How does an antibody hold a surface where opposite charges sit among hydrophobic side chains? On this target, a CENP-V/GFA domain-containing protein, the site mixes arginines and acidic residues with aromatic rings and exposed backbone.

Target sequence: MVTRIARCRCGQLSATCTGDPVRVSVCHCRGCRRLTGGAFSAQARFPAEAVTLAGAFQTWERVGDSGRRAWFRWCPNCGATVMFVNEGYEDMPAIPIGAFADDDAPTPTLSIFEASKLPWVAVAGEGIEHFA

Starting antibody Fv: VH: QVQLVQSGAEVKKPGSSVKVSCKASGGTFSNFRISWVRQAPGQGLEYLGWIILNSGTTKYNEKFKGRVTITADKSTSTAYMELSSLRSEDTAVYYCARDDYTTTSSTVFAYWGQGTMVTVSS VL: DVVMTQSPLSLPVTLGQPASISCRSSQSLLYFGLPALLYWFQQRPGQSPRRLIYKVSNRDSGVPDRFSGSGSGTDFTLKISRVEAEDVGVYYCMQDTHSPRTFGQGTKLEIK

All structures and binding outcomes here are computed, not measured. Numbering is sequential along each chain; antibody residues are marked heavy or light. Each mutant builds on the template, the best design so far.

## Mutant 1

What comes of tyrosine in place of heavy Phe29, methionine in place of heavy Phe109 and arginine in place of light Gly33?

Predicted binding is stronger, and this becomes the template. The old residues contribute little contact. Now heavy Tyr29 hydrogen-bonds to target Glu61, while light Arg33 reaches target Leu110 and forms a salt bridge with target Glu129. Either may help; heavy Met109 makes no lasting contact.

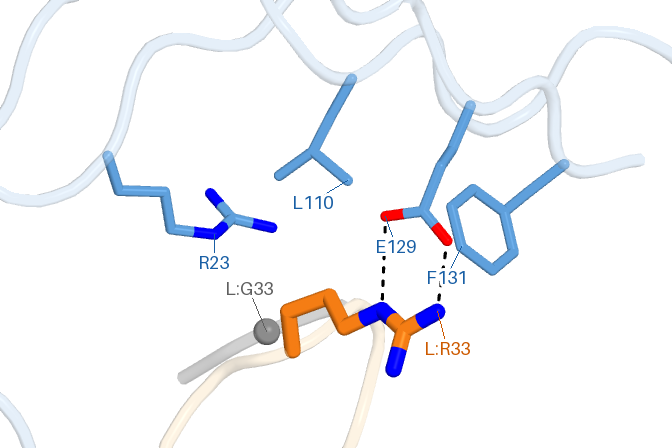
Arginine (orange) in place of light Gly33 (gray), with target Leu110 and Glu129 (blue). Here and below, any dashes link polar atoms that lie close in one sampled model; a bond that most other predictions lack is treated as absent in the text.

## Mutant 2

What about glutamate in place of heavy Phe32, asparagine in place of heavy Ser106 and isoleucine in place of light Leu34?

Predicted binding is far weaker. Both heavy positions are peripheral, and isoleucine keeps leucine's packing against target Arg23 and Tyr89. Heavy Tyr101 leaves target Glu90, which hardly explains so large a drop.

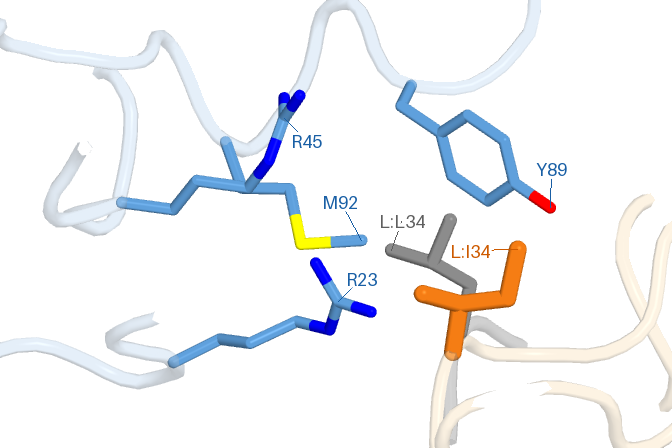
Isoleucine in place of light Leu34, with target Arg23 and Tyr89.

## Mutant 3

How do glutamine in place of heavy Asp99 and serines in place of light Tyr31 and Lys55 fare?

They are predicted to be deleterious together. Glutamine trades charge repulsion with target Glu87 for a hydrogen bond, and light Tyr31 has little contact to lose. However, removing the lysine breaks bonds to target Asp91 and the Gly88 backbone, perhaps outweighing that gain.

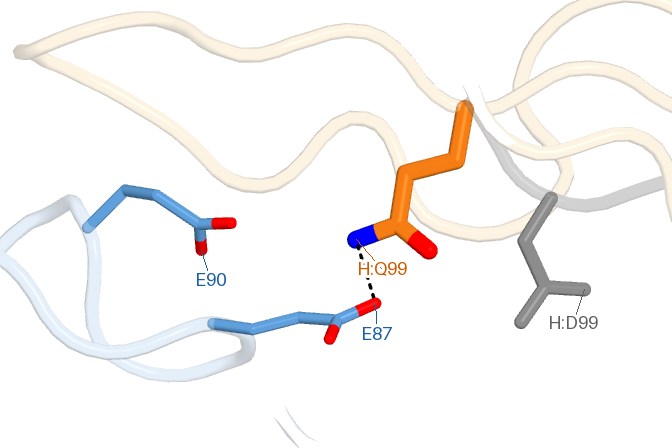
Glutamine in place of heavy Asp99, with target Glu87 and Glu90.

## Mutant 4

What follows from glutamate in place of light Leu30 and proline in place of light Tyr31?

This mutant is predicted to bind more tightly and becomes the template. Neither new residue steadily touches the target, so contacts offer no explanation. Proline might stiffen the loop carrying light Phe32.

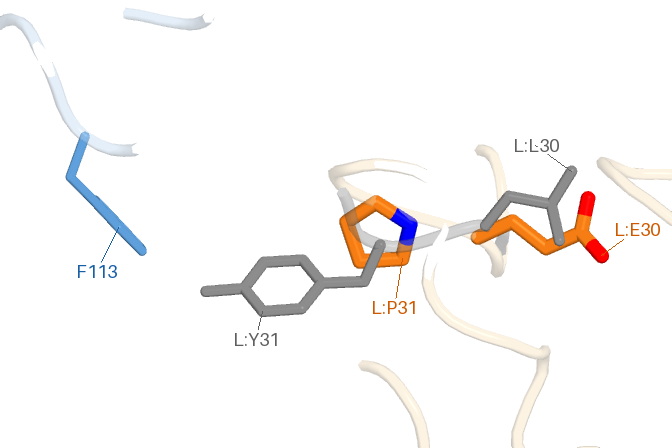
Glutamate and proline in place of light Leu30 and Tyr31, with target Phe113.

## Mutant 5

What happens with glycine in place of heavy Asn31 and aspartate in place of heavy Thr57?

The pair is predicted to be neutral, so the template stays. Glycine keeps the backbone bond to target Arg69, but hydrogen bonds to target Glu61 and the bridge to target Asp91 disappear. New bonds from heavy Tyr101 and Ser106 may compensate. Aspartate finds no steady partner.

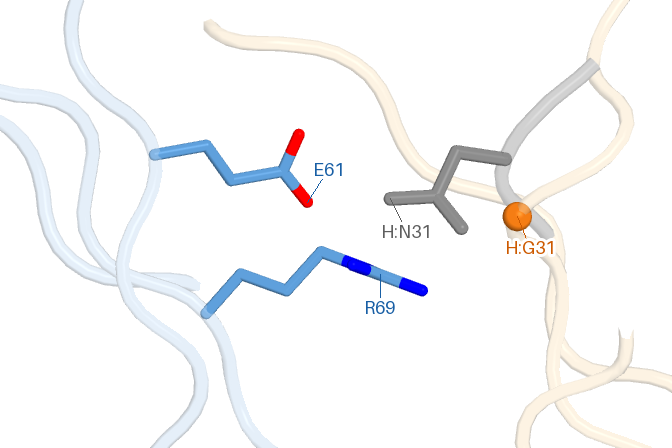
Glycine in place of heavy Asn31, with target Glu61 and Arg69.

## Mutant 6

What of leucine in place of heavy Tyr29, aspartate in place of heavy Asn31 and arginine in place of heavy Ser105?

Predicted binding is about the same, and none is kept. Aspartate's salt bridge with target Arg69 may offset the lost hydrogen bonds to target Glu61 and lost packing by heavy Ile52. Arginine, like serine, only grazes target Glu90.

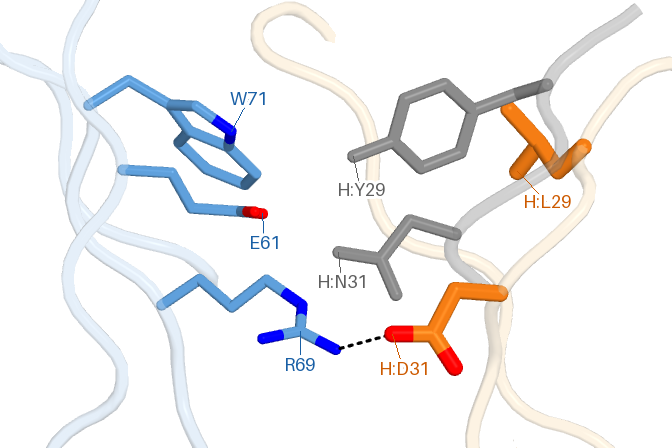
Leucine and aspartate in place of heavy Tyr29 and Asn31, with target Glu61 and Arg69.

## Mutant 7

How does binding respond to lysine in place of heavy Tyr29, arginine in place of heavy Thr102 and glutamate in place of light Thr97?

It is predicted to be weaker. Glutamate turns a marginal contact into hydrogen bonds with target Arg68 and Tyr89, but the tyrosine's bond to target Glu61 goes, and neither new positive charge finds a partner. The cause remains unclear.

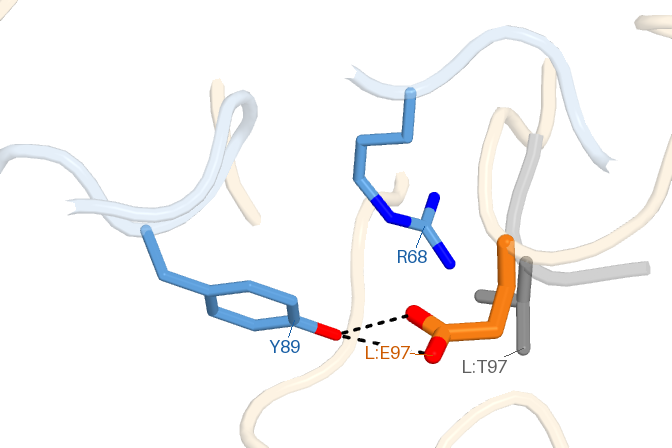
Glutamate in place of light Thr97, with target Arg68 and Tyr89.

## Mutant 8

What results from isoleucine in place of light Phe32 and tryptophan in place of light Leu37?

Predicted binding is much weaker, and the complex cannot be modelled reliably. In the template, phenylalanine nestles against target Ile112, Phe113 and Phe131, and leucine against target Gly88 and Tyr89. Either change of shape could spoil that fit.

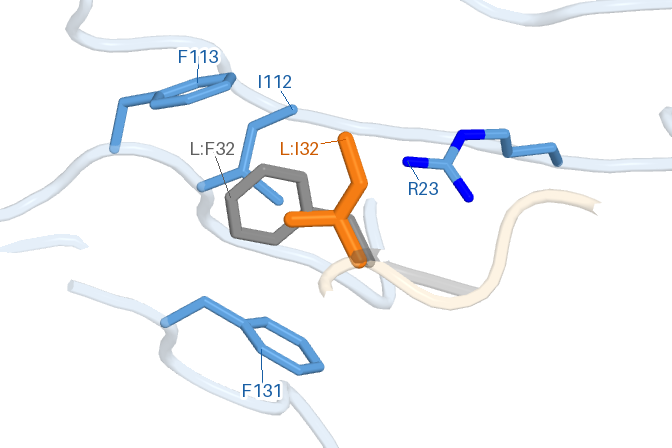
Isoleucine in place of light Phe32, with target Ile112, Phe113 and Phe131.

## Mutant 9

What about leucine in place of heavy Tyr29 and tyrosine in place of heavy Ser105?

This is predicted to be neutral and is not kept. Heavy position 105 still only brushes target Glu90. Heavy position 29 loses its hydrogen bond to target Glu61, suggesting that bond is dispensable.

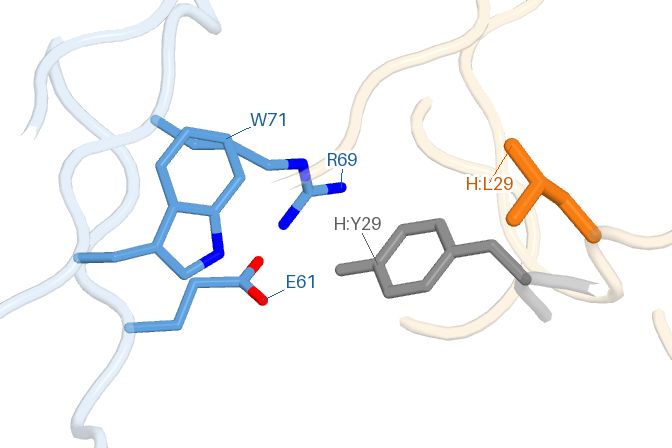
Leucine in place of heavy Tyr29, with target Glu61 and Trp71.

## Mutant 10

How do tyrosine in place of light Lys55 and glutamate in place of light Thr97 fare?

The mutant is predicted to bind far more weakly. Despite new hydrogen bonds to target Glu90, Arg68 and Tyr89, it loses the salt bridge with target Asp91 and light Pro35's backbone bond to target Tyr89. Those losses may matter, but glutamate, shared with mutant 7, is also suspect.

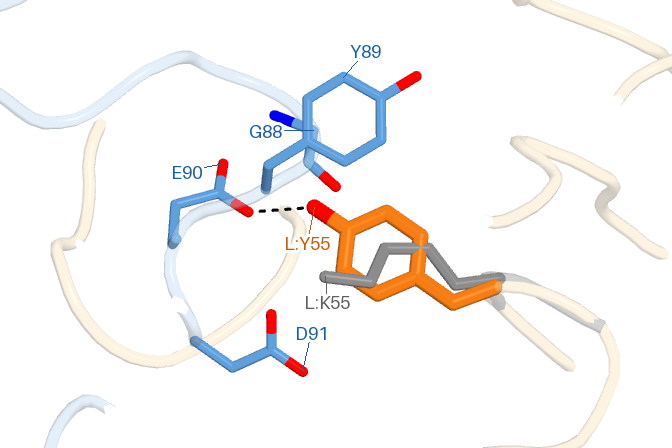
Tyrosine in place of light Lys55, with target Gly88, Glu90 and Asp91.

## Mutant 11

What comes of histidine in place of light Arg33, aspartate in place of light Leu34 and tyrosine in place of light Leu37?

The trio is predicted to be strongly deleterious, with no trustworthy placement on the target. It removes the arginine paired with target Glu129 and both leucines lying against target Tyr89, plausibly costing charge pairing and hydrophobic fit together.

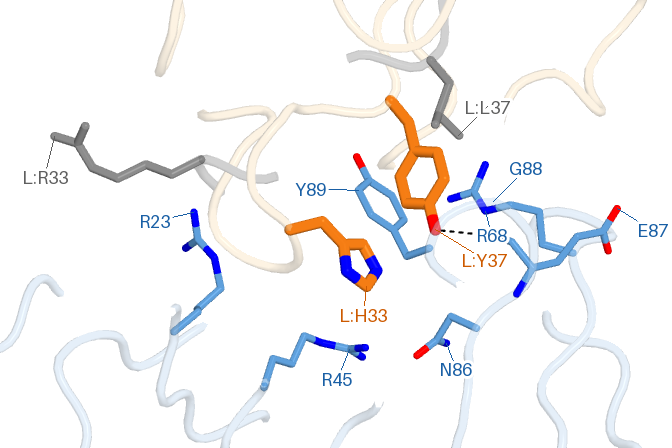
Histidine and tyrosine in place of light Arg33 and Leu37, with target Arg23 and Tyr89.

## Mutant 12

What happens with leucine in place of heavy Tyr29 and tyrosine in place of light Leu37?

Predicted binding is far weaker, and the binding geometry is uncertain. Because mutants 6 and 9 tolerate heavy Leu29, suspicion falls on light Tyr37, whose ring may fit poorly against target Gly88 and Tyr89.

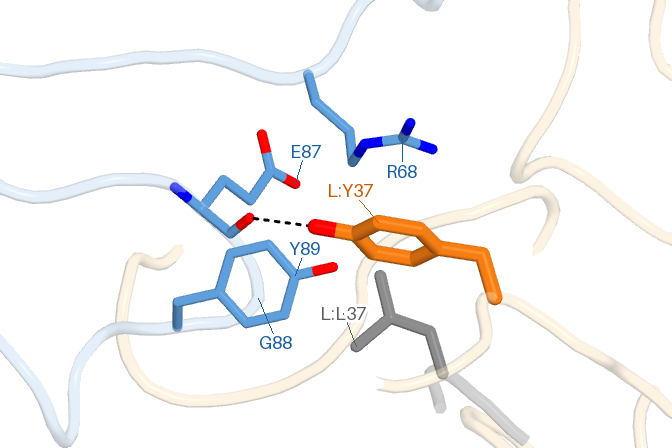
Tyrosine in place of light Leu37, with target Gly88 and Tyr89.

## Mutant 13

What of arginine in place of heavy Thr104 and tryptophans in place of light Leu37 and Asp96?

This combination is predicted to bind more weakly. Arginine stays peripheral, while the tryptophans add contacts around target Arg68 and Tyr89. Contacts with target Glu61, Asp91 and Met92 vanish elsewhere, suggesting that the bulk shifts the interface.

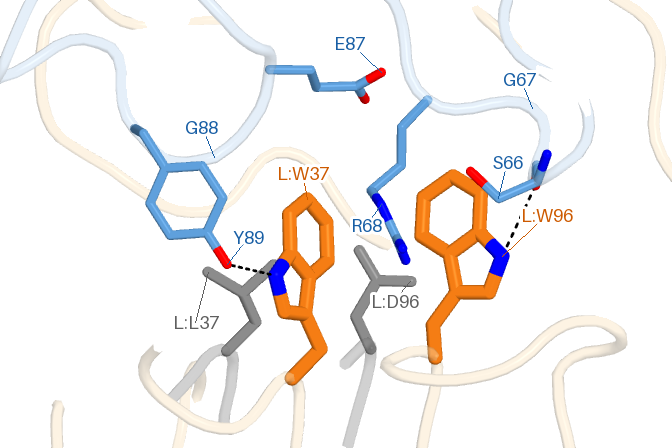
Tryptophans in place of light Leu37 and Asp96, with target Arg68 and Tyr89.

## Mutant 14

What follows from phenylalanine in place of heavy Tyr29 and leucine in place of heavy Arg33?

Predicted binding is much weaker. Leucine cannot reproduce arginine's salt bridge with target Glu87 or its hydrogen bond to the target Gly67 backbone. That probably matters more than the tyrosine's bond to target Glu61, whose loss is tolerated elsewhere.

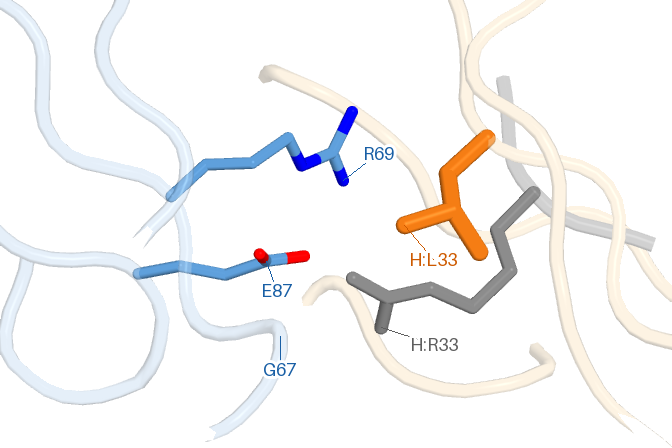
Leucine in place of heavy Arg33, with target Gly67 and Glu87.

## Mutant 15

How do aspartate in place of heavy Thr57 and glycine in place of heavy Thr103 fare?

The pair is predicted to be beneficial and is kept. Aspartate rests against target Val63, which threonine only skims, while glycine gives up faint contacts. Since the same aspartate appears in neutral mutant 5, loop flexibility from glycine may contribute, though neither replacement is tested alone.

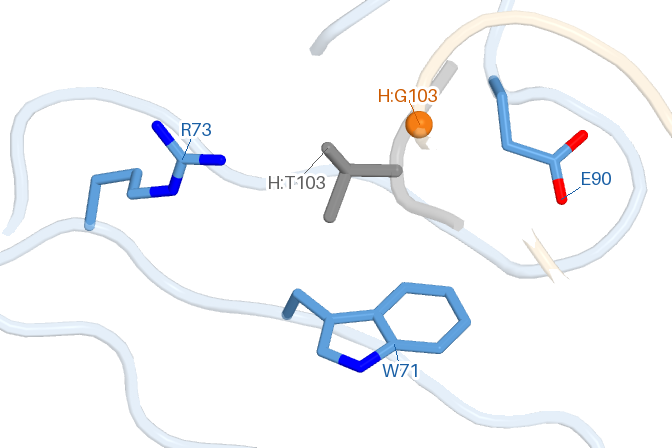
Glycine in place of heavy Thr103, with target Trp71, Arg73 and Glu90.

## What the target wants

Mutant 15, which inherits the replacements of mutants 1 and 4, is the best design, predicted to bind far more tightly than the start through a confidently modelled interface.

Final sequence: VH: QVQLVQSGAEVKKPGSSVKVSCKASGGTYSNFRISWVRQAPGQGLEYLGWIILNSGDTKYNEKFKGRVTITADKSTSTAYMELSSLRSEDTAVYYCARDDYTGTSSTVMAYWGQGTMVTVSS VL: DVVMTQSPLSLPVTLGQPASISCRSSQSLEPFRLPALLYWFQQRPGQSPRRLIYKVSNRDSGVPDRFSGSGSGTDFTLKISRVEAEDVGVYYCMQDTHSPRTFGQGTKLEIK

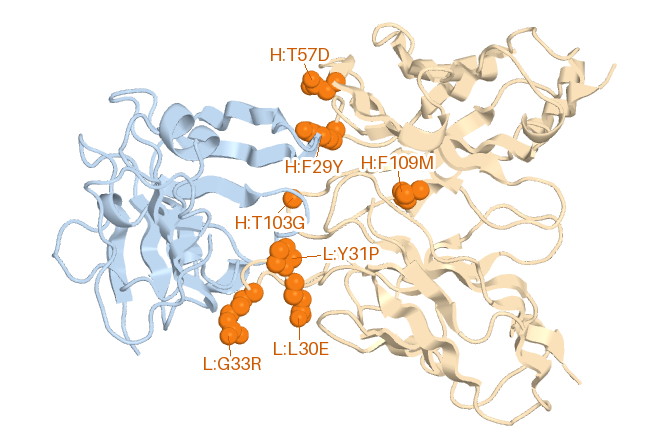
The final complex, with the target pale blue, the antibody pale orange and replaced side chains as orange spheres.

The predictions favor a hydrophobic light-chain loop: aromatic light Phe32 against target Ile112, Phe113 and Phe131, and light Leu34, Pro35 and Leu37 around target Tyr89. They also favor positive side chains facing acids: heavy Arg33, light Lys55 and light Arg33 opposite target Glu87, Asp91 and Glu129, respectively. Heavy positions 29 and 31 are more forgiving, and loop residues with little contact may offer gains.

Because replacements come in groups, these preferences are inferences. The predictions argue against aromatic bulk at light position 37, glutamate at light position 97, and giving up heavy Arg33 or light Lys55, even in exchange for new contacts.